# Editing an antibody Fv against a bacterial phosphoglycolate phosphatase

The target was a bacterial phosphoglycolate phosphatase, and the binder was an antibody Fv made of heavy and light variable domains. All structures and binding outcomes described here were computed rather than measured.

Target sequence: MLKNILFDFDGVILDSMPIRDFGFREIFKKFPQEQVEKLIEFHRKNGGLSRFVKIKYFFEEIRGEKISEEKILEIANTFSQIMKNELANKKYLIGQTLEFLKESNHNLHIVSGSEEKELQFLCEQLEISHLFISIHGSPTPKGKLVAELIEKQKYKKAETILIGDSINDYEASFENGIEFYGYNNSELQKFKYLTSFDPIWKLS

Starting design: VH: QVQLVQSGAEVKKPGSSVKVSCKASGGILGAYAIGWVRQAPGQGLEWMGVIYPIFGMADYPQRFQGRVTITADESTATAYMELRSLRSDDTAVYYCARGSLYDYGPYQYDYWGQGTLVTVSS VL: DIQMTQSPSSLSASVGDRVTITCRASDMDDYYYNWYQHKPGEAPKLLIYSTDYLETGVPSRFSGSGSGTDFTLTINNLQPEDFATYYCQQQGYLHSSFGGGTKVEIK

Structure prediction before any mutation:
Amino acid sequence: MLKNILFDFDGVILDSMPIRDFGFREIFKKFPQEQVEKLIEFHRKNGGLSRFVKIKYFFEEIRGEKISEEKILEIANTFSQIMKNELANKKYLIGQTLEFLKESNHNLHIVSGSEEKELQFLCEQLEISHLFISIHGSPTPKGKLVAELIEKQKYKKAETILIGDSINDYEASFENGIEFYGYNNSELQKFKYLTSFDPIWKLS
Amino acid sequence: QVQLVQSGAEVKKPGSSVKVSCKASGGILGAYAIGWVRQAPGQGLEWMGVIYPIFGMADYPQRFQGRVTITADESTATAYMELRSLRSDDTAVYYCARGSLYDYGPYQYDYWGQGTLVTVSS
Amino acid sequence: DIQMTQSPSSLSASVGDRVTITCRASDMDDYYYNWYQHKPGEAPKLLIYSTDYLETGVPSRFSGSGSGTDFTLTINNLQPEDFATYYCQQQGYLHSSFGGGTKVEIK
């Protein structure tokens, strides 16, 4: 009997891909458009990879330039600032996920690769924090977040699932011996996969 | 469980090369940075470099430039470290380690291989 | 490249003691500062990541702290299994650097 559900945030609760596309286009708007489009293509294929890896890719792979640690940090901070205003818009909440969260009596948690304090603040701004028992993010890696949560809450692995939109979510599930369900990413259809939350209700 | 399994111990002559393998038991390498660290007898840990398998890029500290090549094969989920022009002071235990590329900031090496002893005797 | 200066190089302590190990980075940026335990015949083990986050399965008697360029690992209530060498590490986005190590010997 399913009791506990761990959610990824990006692509599961908030449809953040269009917002992140905007962020990358904005910070790199002074560069040739064809180079920026190559970055957007890489970003869309690799939605779960950190923005630091994507910035490194833009300069070192697309532009053929070395980039310093300090410059990566500066650009990443600018990206985050641009994103802040756009991410706090309720129109990007994924409607069917939100409906499930509001109706569920499961133990609900967020485990995300996003920076934890920024994520918690964002969830307050989106007025969804109250739906979750706890909200967890980086710098703790997702697999460790899951492990620590299960241990702290004394959850049974057989009663716990992780719903995510990236391979990183699958790996966190695998490391912890809990069931994974893919969502909102056709690349994950080779795993157990949700197009709606009806199957989750049947597990309850 | 995630495991990094390294190839076995090797004995080498000065001037030769060694190639150590590091296989991820989960079958997935592209989500991680794979770093290489060694420890010579009586010495501390020494970072040798890193590879980002998702685009095949490697970075090395200055002291290993030209002697170390780090590669990865996604199809076998295996990373490799080759150290050339071996000297007796390259005798060490060589470790691979991984860090997630999905984190907000820099990563940490959370899982390590068991180590590979390379002995270089003249 | 960043240099990590770790002190002391060794120390001896009794079971139950509190020990403190320090590291200083040669440069300051938004890097991760991690601590590892290394015992003979074993792979290094992550203890603390990002200055003060405790790795899963690590006893709560271990803690990290620091800011700027100065970082500290503290072991409260030292146990016999804590005999090991401890390393700090600065992890950047491109490169990594380890401190020289601190050998902790239990009397």

The site spanned several target helices and loops. One side offered hydrophobic surface at Phe42, Phe52, Val53 and Tyr57, bordered by Lys56, Glu60, Glu61 and Glu69. Beside it ran the Gly48–Ser50 loop and a polar region around Arg51, Glu115 and Glu118, with Pro139, Lys144 and Asn168 extending the surface. Antibody residues are labelled heavy or light and numbered sequentially along each chain, not by an antibody numbering scheme.

Each step edited the baseline, meaning the best design so far, which at first was the starting design.

## Step 1: heavy Tyr102→Ser

It seemed from the prediction that heavy Tyr102→Ser left affinity for the target far lower. This CDR-H3 tyrosine had rested against target Gly48, Leu49 and Asn168, whereas the serine variant could not be placed reliably. Serine kept a hydroxyl but lacked the ring, suggesting that a broad packing surface mattered here. The edit was discarded.

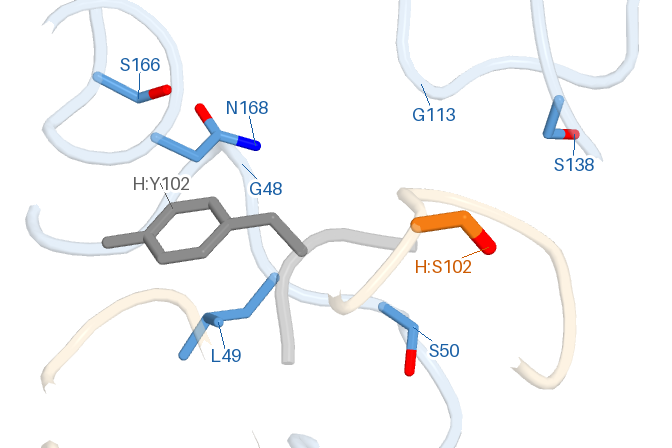
Heavy Tyr102→Ser, with the old side chain in gray, the new one in orange and target residues including Gly48, Leu49 and Asn168 in blue. Here and below, any dashes link polar atoms that lie close in one sampled model; only those that persist from model to model count as bonds in the text.

## Step 2: heavy Gln108→Tyr and light Thr56→Asn

Under heavy Gln108→Tyr and light Thr56→Asn, predicted binding was much worse. The CDR-H3 glutamine had only grazed target Pro139 and Pro141, while the CDR-L2 threonine had hydrogen-bonded to target Glu148. No dependable complex emerged. Added bulk or altered hydrogen-bond geometry might have been responsible, but the effects could not be separated, and both edits were dropped.

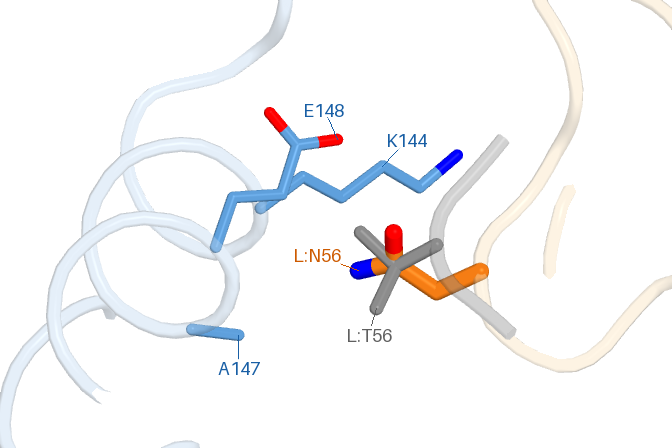
Light Thr56→Asn with target Lys144, Ala147 and Glu148.

## Step 3: light Asp30→Val

As a result of light Asp30→Val, computed affinity was neither appreciably gained nor lost. In CDR-L1, the aspartate had brushed target Leu73, and valine packed against it. Although a nonpolar side chain suits a leucine neighbour, this contact apparently added little, so the baseline kept aspartate.

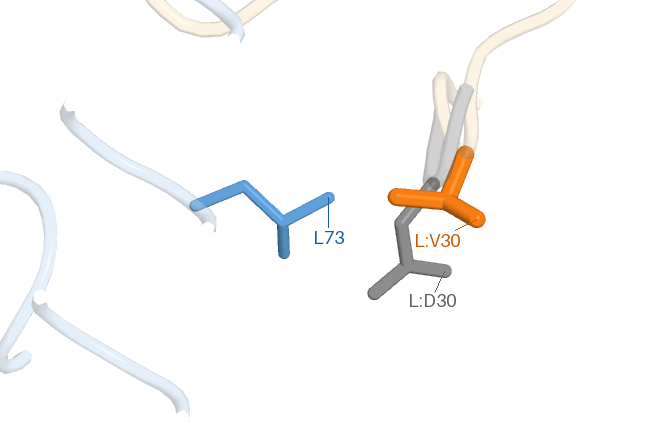
Light Asp30→Val with target Leu73.

## Step 4: heavy Arg98→Leu and light His95→Asn

The variant with heavy Arg98→Leu and light His95→Asn, set against the baseline, was predicted to be a far weaker binder. The arginine, at the base of CDR-H3, had formed a salt bridge with target Glu175, and the CDR-L3 histidine had made a backbone hydrogen bond to target Glu69. Leucine could not maintain a salt bridge, but with paired edits and no trustworthy structure, that explanation remained tentative. Neither edit was kept.

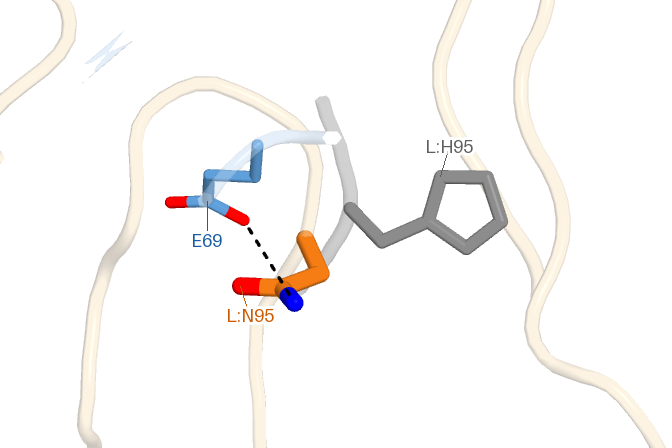
Light His95→Asn with target Glu69.

## Step 5: heavy Tyr52→Gln and heavy Tyr104→Val

With heavy Tyr52→Gln and heavy Tyr104→Val, affinity was expected to decrease sharply. Heavy Tyr52, in CDR-H2, had lain against target Lys56. Heavy Tyr104, in CDR-H3, had packed against target Arg51 and Glu115 and hydrogen-bonded to Arg51 and Glu118, with a further bond between its backbone and that of Gly113.

The variant's position on the target was uncertain. Glutamine offered no flat ring, and valine had neither reach nor a polar side chain, so either edit could have contributed. The baseline stood.

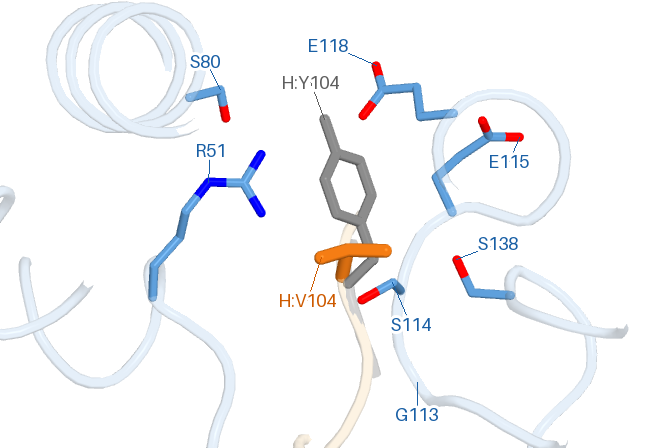
Heavy Tyr104→Val with target residues including Arg51, Gly113, Glu115 and Glu118.

## Step 6: heavy Tyr32→Arg

Versus the baseline, the heavy Tyr32→Arg variant was predicted to be much the weaker binder. This CDR-H1 tyrosine had made only faint contact with target Glu171 and Glu175. Arginine might have complemented those acids, yet it yielded no convincing bound arrangement and was rejected. The sparse original contacts did not explain so large a loss.

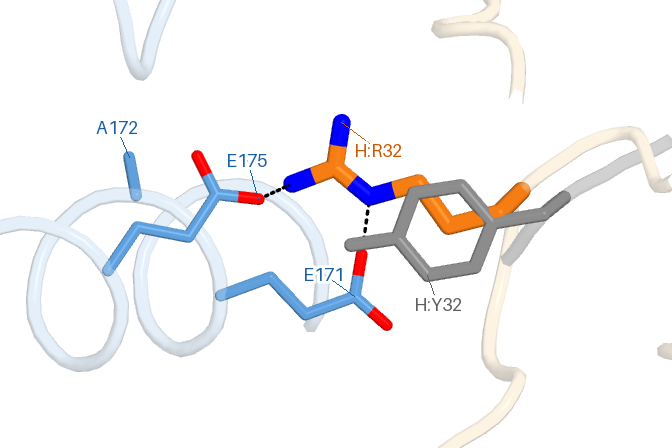
Heavy Tyr32→Arg with target Glu171, Ala172 and Glu175.

## Step 7: heavy Tyr104→Gln

Heavy Tyr104→Gln seemed to leave modelled affinity about where it was. In place of the tyrosine's wider network, glutamine made a backbone hydrogen bond to target Arg51 and packed against Ser114. The ring therefore appeared dispensable when a long polar side chain replaced it, although this did not settle whether valine had been tolerated in step 5. The baseline retained tyrosine.

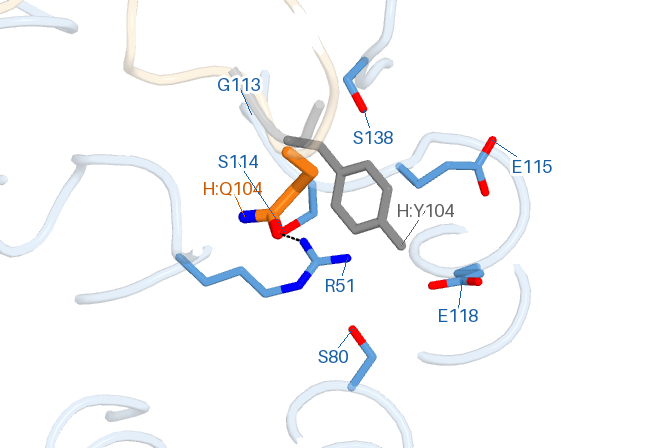
Heavy Tyr104→Gln with target residues including Arg51, Ser114, Glu115 and Glu118.

## Step 8: heavy Leu101→Phe and heavy Tyr102→Pro

Under heavy Leu101→Phe and heavy Tyr102→Pro, computed binding was far worse. The CDR-H3 leucine had packed against target Val53 and shared a main-chain hydrogen bond with Ser50, next to the tyrosine's contacts with Gly48 and Leu49. The variant had no reliable placement. Phenylalanine may have crowded the site, or proline may have removed packing and constrained the loop backbone. Both edits were set aside.

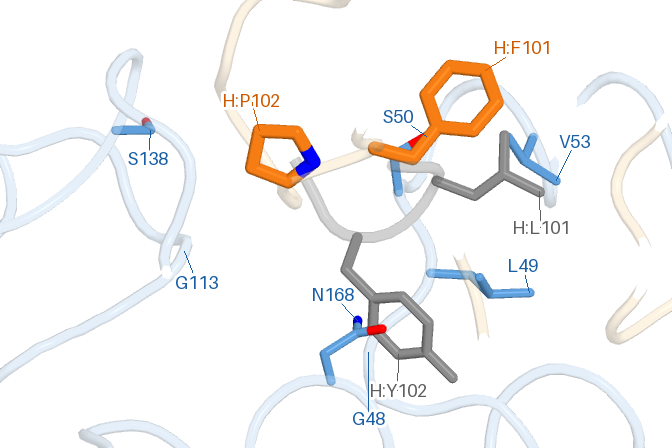
Heavy Leu101→Phe and heavy Tyr102→Pro with target residues including Gly48, Leu49, Ser50 and Val53.

## Step 9: light Asp30→Leu and light Gly92→His

As a result of light Asp30→Leu and light Gly92→His, much predicted affinity was lost. The original residues had only skimmed target Leu73 and Glu69, respectively, and no credible complex was obtained after editing. Because light position 30 had tolerated valine, suspicion leaned toward the CDR-L3 glycine, where a side chain could have disturbed the loop. That edit was never tested alone, however, and neither was carried forward.

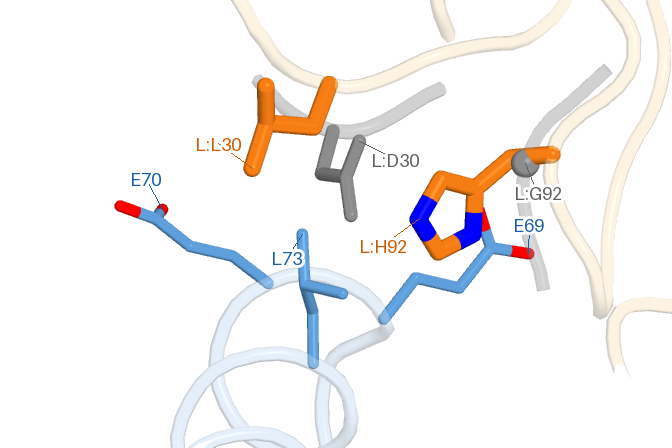
Light Asp30→Leu and light Gly92→His with target Glu69, Glu70 and Leu73.

## Step 10: heavy Met57→Thr

The heavy Met57→Thr variant, set against the baseline, was a stronger predicted binder. The CDR-H2 methionine had packed against target Lys56, Glu60 and Glu61, whereas threonine only lightly touched Lys56 and Glu61. Elsewhere, heavy Phe55 gained packing against target Lys56, and heavy Tyr104 gained a backbone hydrogen bond to target Arg51.

A short polar side chain plausibly suited this charged patch better than a long hydrophobic one, and may have let neighbouring residues settle. The edit entered the baseline.

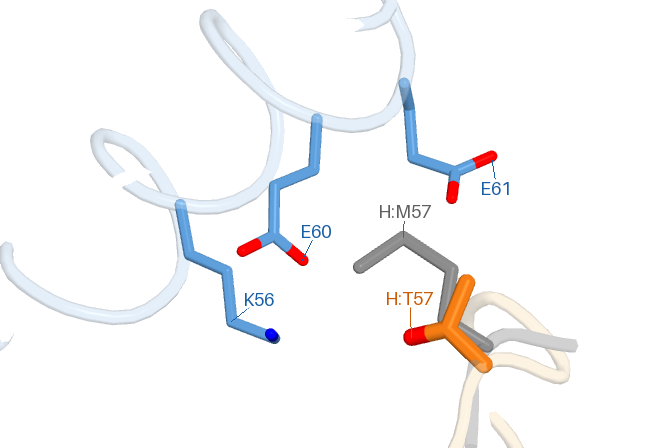
Heavy Met57→Thr with target Lys56, Glu60 and Glu61.

## Step 11: heavy Tyr102→Ser

When heavy Tyr102→Ser was applied to the new baseline, affinity was expected to decrease greatly. The tyrosine had now been covering target Ile167 as well as Gly48, Leu49 and Asn168, and serine again left the binding arrangement unresolved. Threonine at heavy position 57 had apparently not relieved the dependence on this packing, and tyrosine stayed.

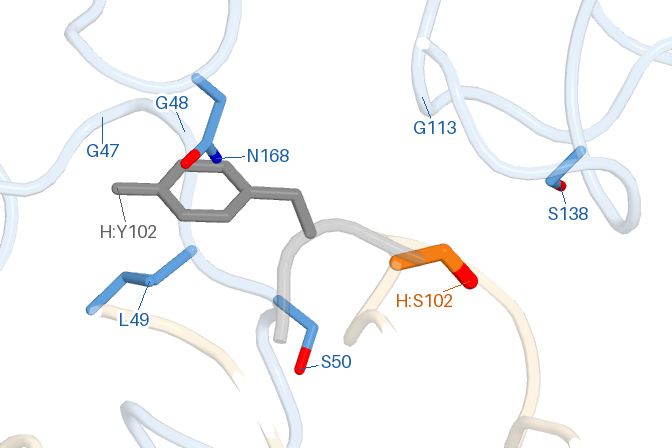
Heavy Tyr102→Ser with target residues including Gly47, Gly48, Leu49 and Asn168.

## Step 12: heavy Tyr102→Asp

Versus the baseline, the heavy Tyr102→Asp variant was computed to be by far the weaker binder. The ring's packing gave way to a main-chain hydrogen bond with target Ser50. Heavy Leu101 and Asp103 lost their backbone bonds to that serine, and heavy Tyr104 lost its backbone bond to target Arg51. Heavy Asp103 gained a backbone bond to target Arg51 and a salt bridge with target Arg20, but also approached the like-charged target Asp10.

As with serine, the simplest inference was that a small polar residue could not replace the tyrosine's packing. The edit was rejected.

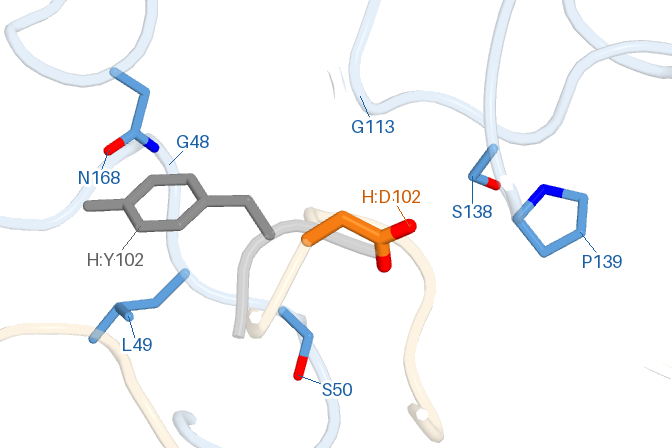
Heavy Tyr102→Asp with target residues including Gly48, Leu49, Ser50 and Asn168.

## Step 13: heavy Phe55→Ile

It appeared that heavy Phe55→Ile left predicted affinity higher. The CDR-H2 phenylalanine had contacted target Val53, Lys56, Tyr57 and Glu61. Isoleucine exchanged Glu61 for Phe42 and kept the rest. Heavy Tyr52 also gained packing against target Phe52, and heavy Asp59 recovered a salt bridge with target Lys66 that had been present at the start.

The compact, branched side chain probably fitted this hydrophobic patch better than the flat ring. This variant became the baseline.

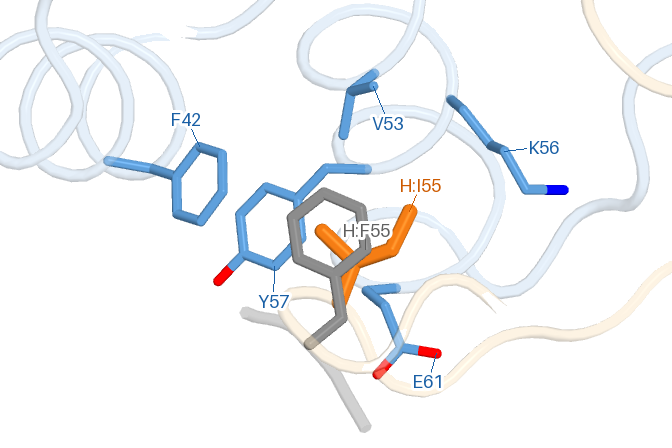
Heavy Phe55→Ile with target Phe42, Val53, Lys56, Tyr57 and Glu61.

## Step 14: heavy Tyr104→Trp

Under heavy Tyr104→Trp, modelled binding was essentially unaffected. Tryptophan preserved the packing against target Arg51 and Glu115 and the backbone bond to Arg51, but lacked the hydrogen bond that tyrosine had made to Ser80 in this baseline. Together with the glutamine result, this suggested some latitude among side chains with reach and hydrogen-bonding capacity. The edit was not adopted.

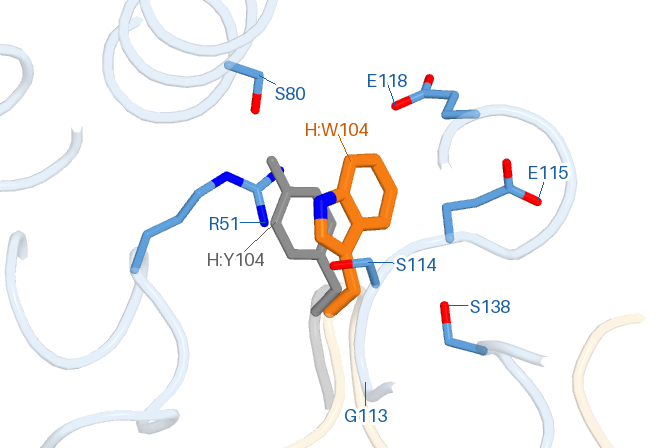
Heavy Tyr104→Trp with target residues including Arg51, Ser80 and Glu115.

## Step 15: heavy Ile54→Asn and heavy Gly105→Trp

As a result of heavy Ile54→Asn and heavy Gly105→Trp, a great deal of computed affinity was lost. In CDR-H2, asparagine still lay against target Leu49, as isoleucine had. In CDR-H3, the glycine's glancing contact with target Phe52 gave way to equally slight tryptophan contacts with Glu115 and Ser138. Heavy Tyr52 and Tyr107 lost their packing against target Phe52, and heavy Tyr104 lost its bond to target Ser80, although light Tyr32 gained one to the backbone of target Pro139.

Tryptophan may have displaced the loop, or asparagine may have been a poor partner for leucine. Neither effect was isolated, and the pair was dropped.

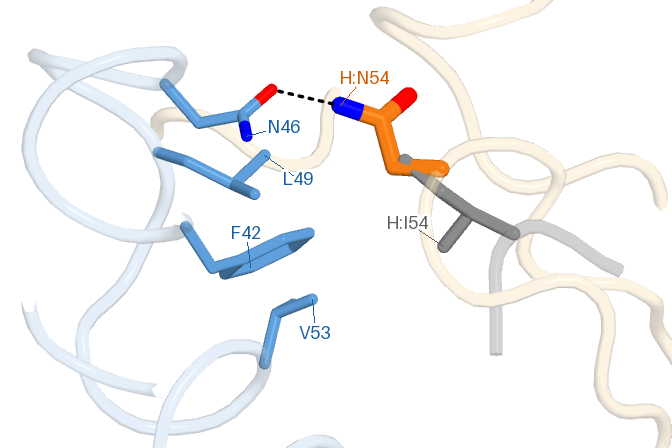
Heavy Ile54→Asn with target Phe42, Asn46, Leu49 and Val53.

## Step 16: light His95→Thr

The light His95→Thr variant, set against the baseline, was predicted to be a roughly equivalent binder. The backbone hydrogen bond to target Glu69 dwindled to a marginal contact. Heavy Tyr52 and Tyr107 also stopped packing against target Phe52, as did light Tyr93 against target Leu73. These losses did not explain the neutral outcome, but they cautioned against blaming step 15 on the Phe52 contacts alone. Histidine was retained.

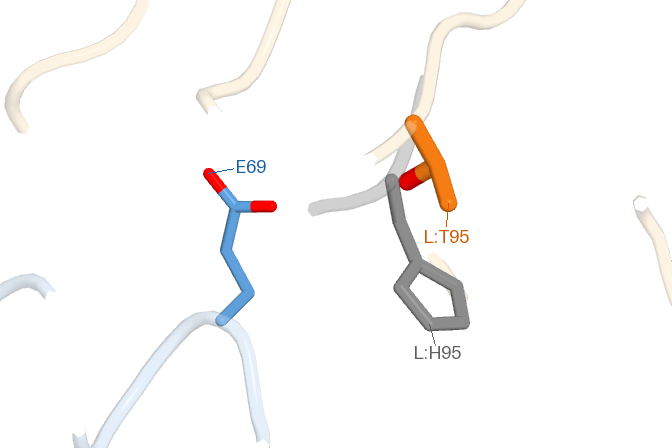
Light His95→Thr with target Glu69.

## Step 17: heavy Ala31→Gly and light Glu55→Asp

With heavy Ala31→Gly and light Glu55→Asp, affinity was expected to increase. The CDR-H1 alanine had made no persistent contact, while glycine just reached target Leu49. In CDR-L2, aspartate preserved the glutamate's salt bridge with target Lys144. Heavy Tyr104 regained a hydrogen bond to target Arg51, and heavy Leu101 lost packing against target Leu49.

Glycine may have allowed a better loop shape, or the shorter acid may have held the lysine at a lower conformational cost. The contacts did not decide between these readings, and both edits were carried forward.

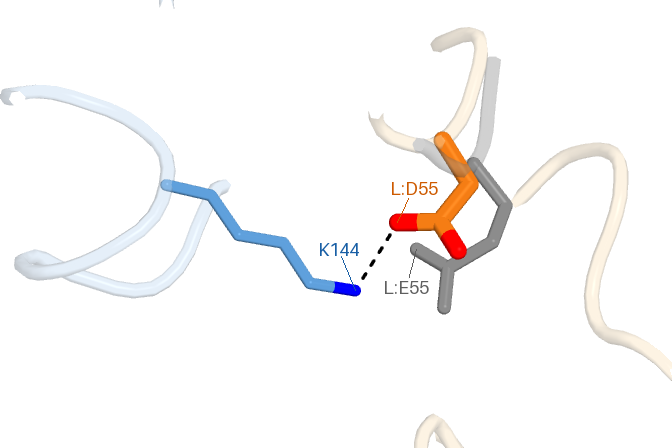
Light Glu55→Asp with target Lys144.

## The resulting design

The best design combined heavy Ala31→Gly, Phe55→Ile and Met57→Thr with light Glu55→Asp. It was predicted to bind far better than the starting design, and its interface was modelled with confidence.

Final design: VH: QVQLVQSGAEVKKPGSSVKVSCKASGGILGGYAIGWVRQAPGQGLEWMGVIYPIIGTADYPQRFQGRVTITADESTATAYMELRSLRSDDTAVYYCARGSLYDYGPYQYDYWGQGTLVTVSS VL: DIQMTQSPSSLSASVGDRVTITCRASDMDDYYYNWYQHKPGEAPKLLIYSTDYLDTGVPSRFSGSGSGTDFTLTINNLQPEDFATYYCQQQGYLHSSFGGGTKVEIK

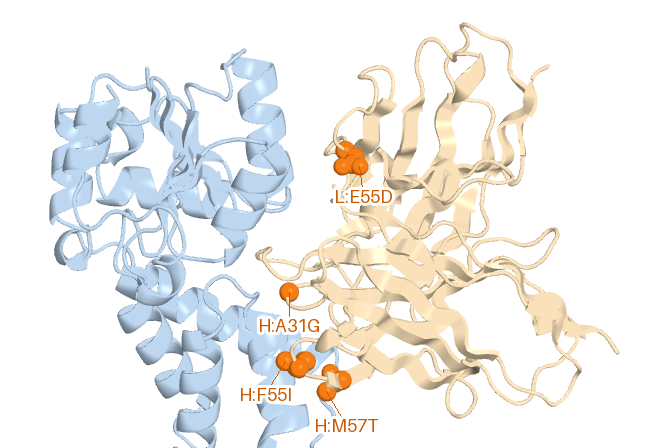
The whole final complex, with the target in pale blue, the binder in pale orange and side chains that differ from the start as orange spheres.

## What this target wants from a binder

The predictions favoured a CDR-H3 that lay along target Gly48–Ser50, with heavy Leu101 bonding through its backbone and heavy Tyr102 supplying broad packing. Heavy position 104 engaged the region around target Arg51 and accepted tyrosine, glutamine or tryptophan.

In CDR-H2, they favoured branched, hydrophobic isoleucine at heavy position 55 and small, polar threonine at 57. Acidic residues met the target's lysines: heavy Asp59 paired with Lys56 and Lys66, and heavy Asp110 and light Asp55 with Lys144. Light Tyr32, Tyr49 and Tyr53 covered target Pro139, while light Tyr31, Tyr93 and Leu94 held target Glu69, although these tyrosines and the leucine were never varied.

The clearest things to avoid were small polar residues at heavy position 102 and arginine at heavy position 32, whose tyrosine finally hydrogen-bonded to target Glu171. The predictions also argued against bulky replacements for heavy Gly105 and light Gly92, though less firmly, because those were tested only alongside other edits.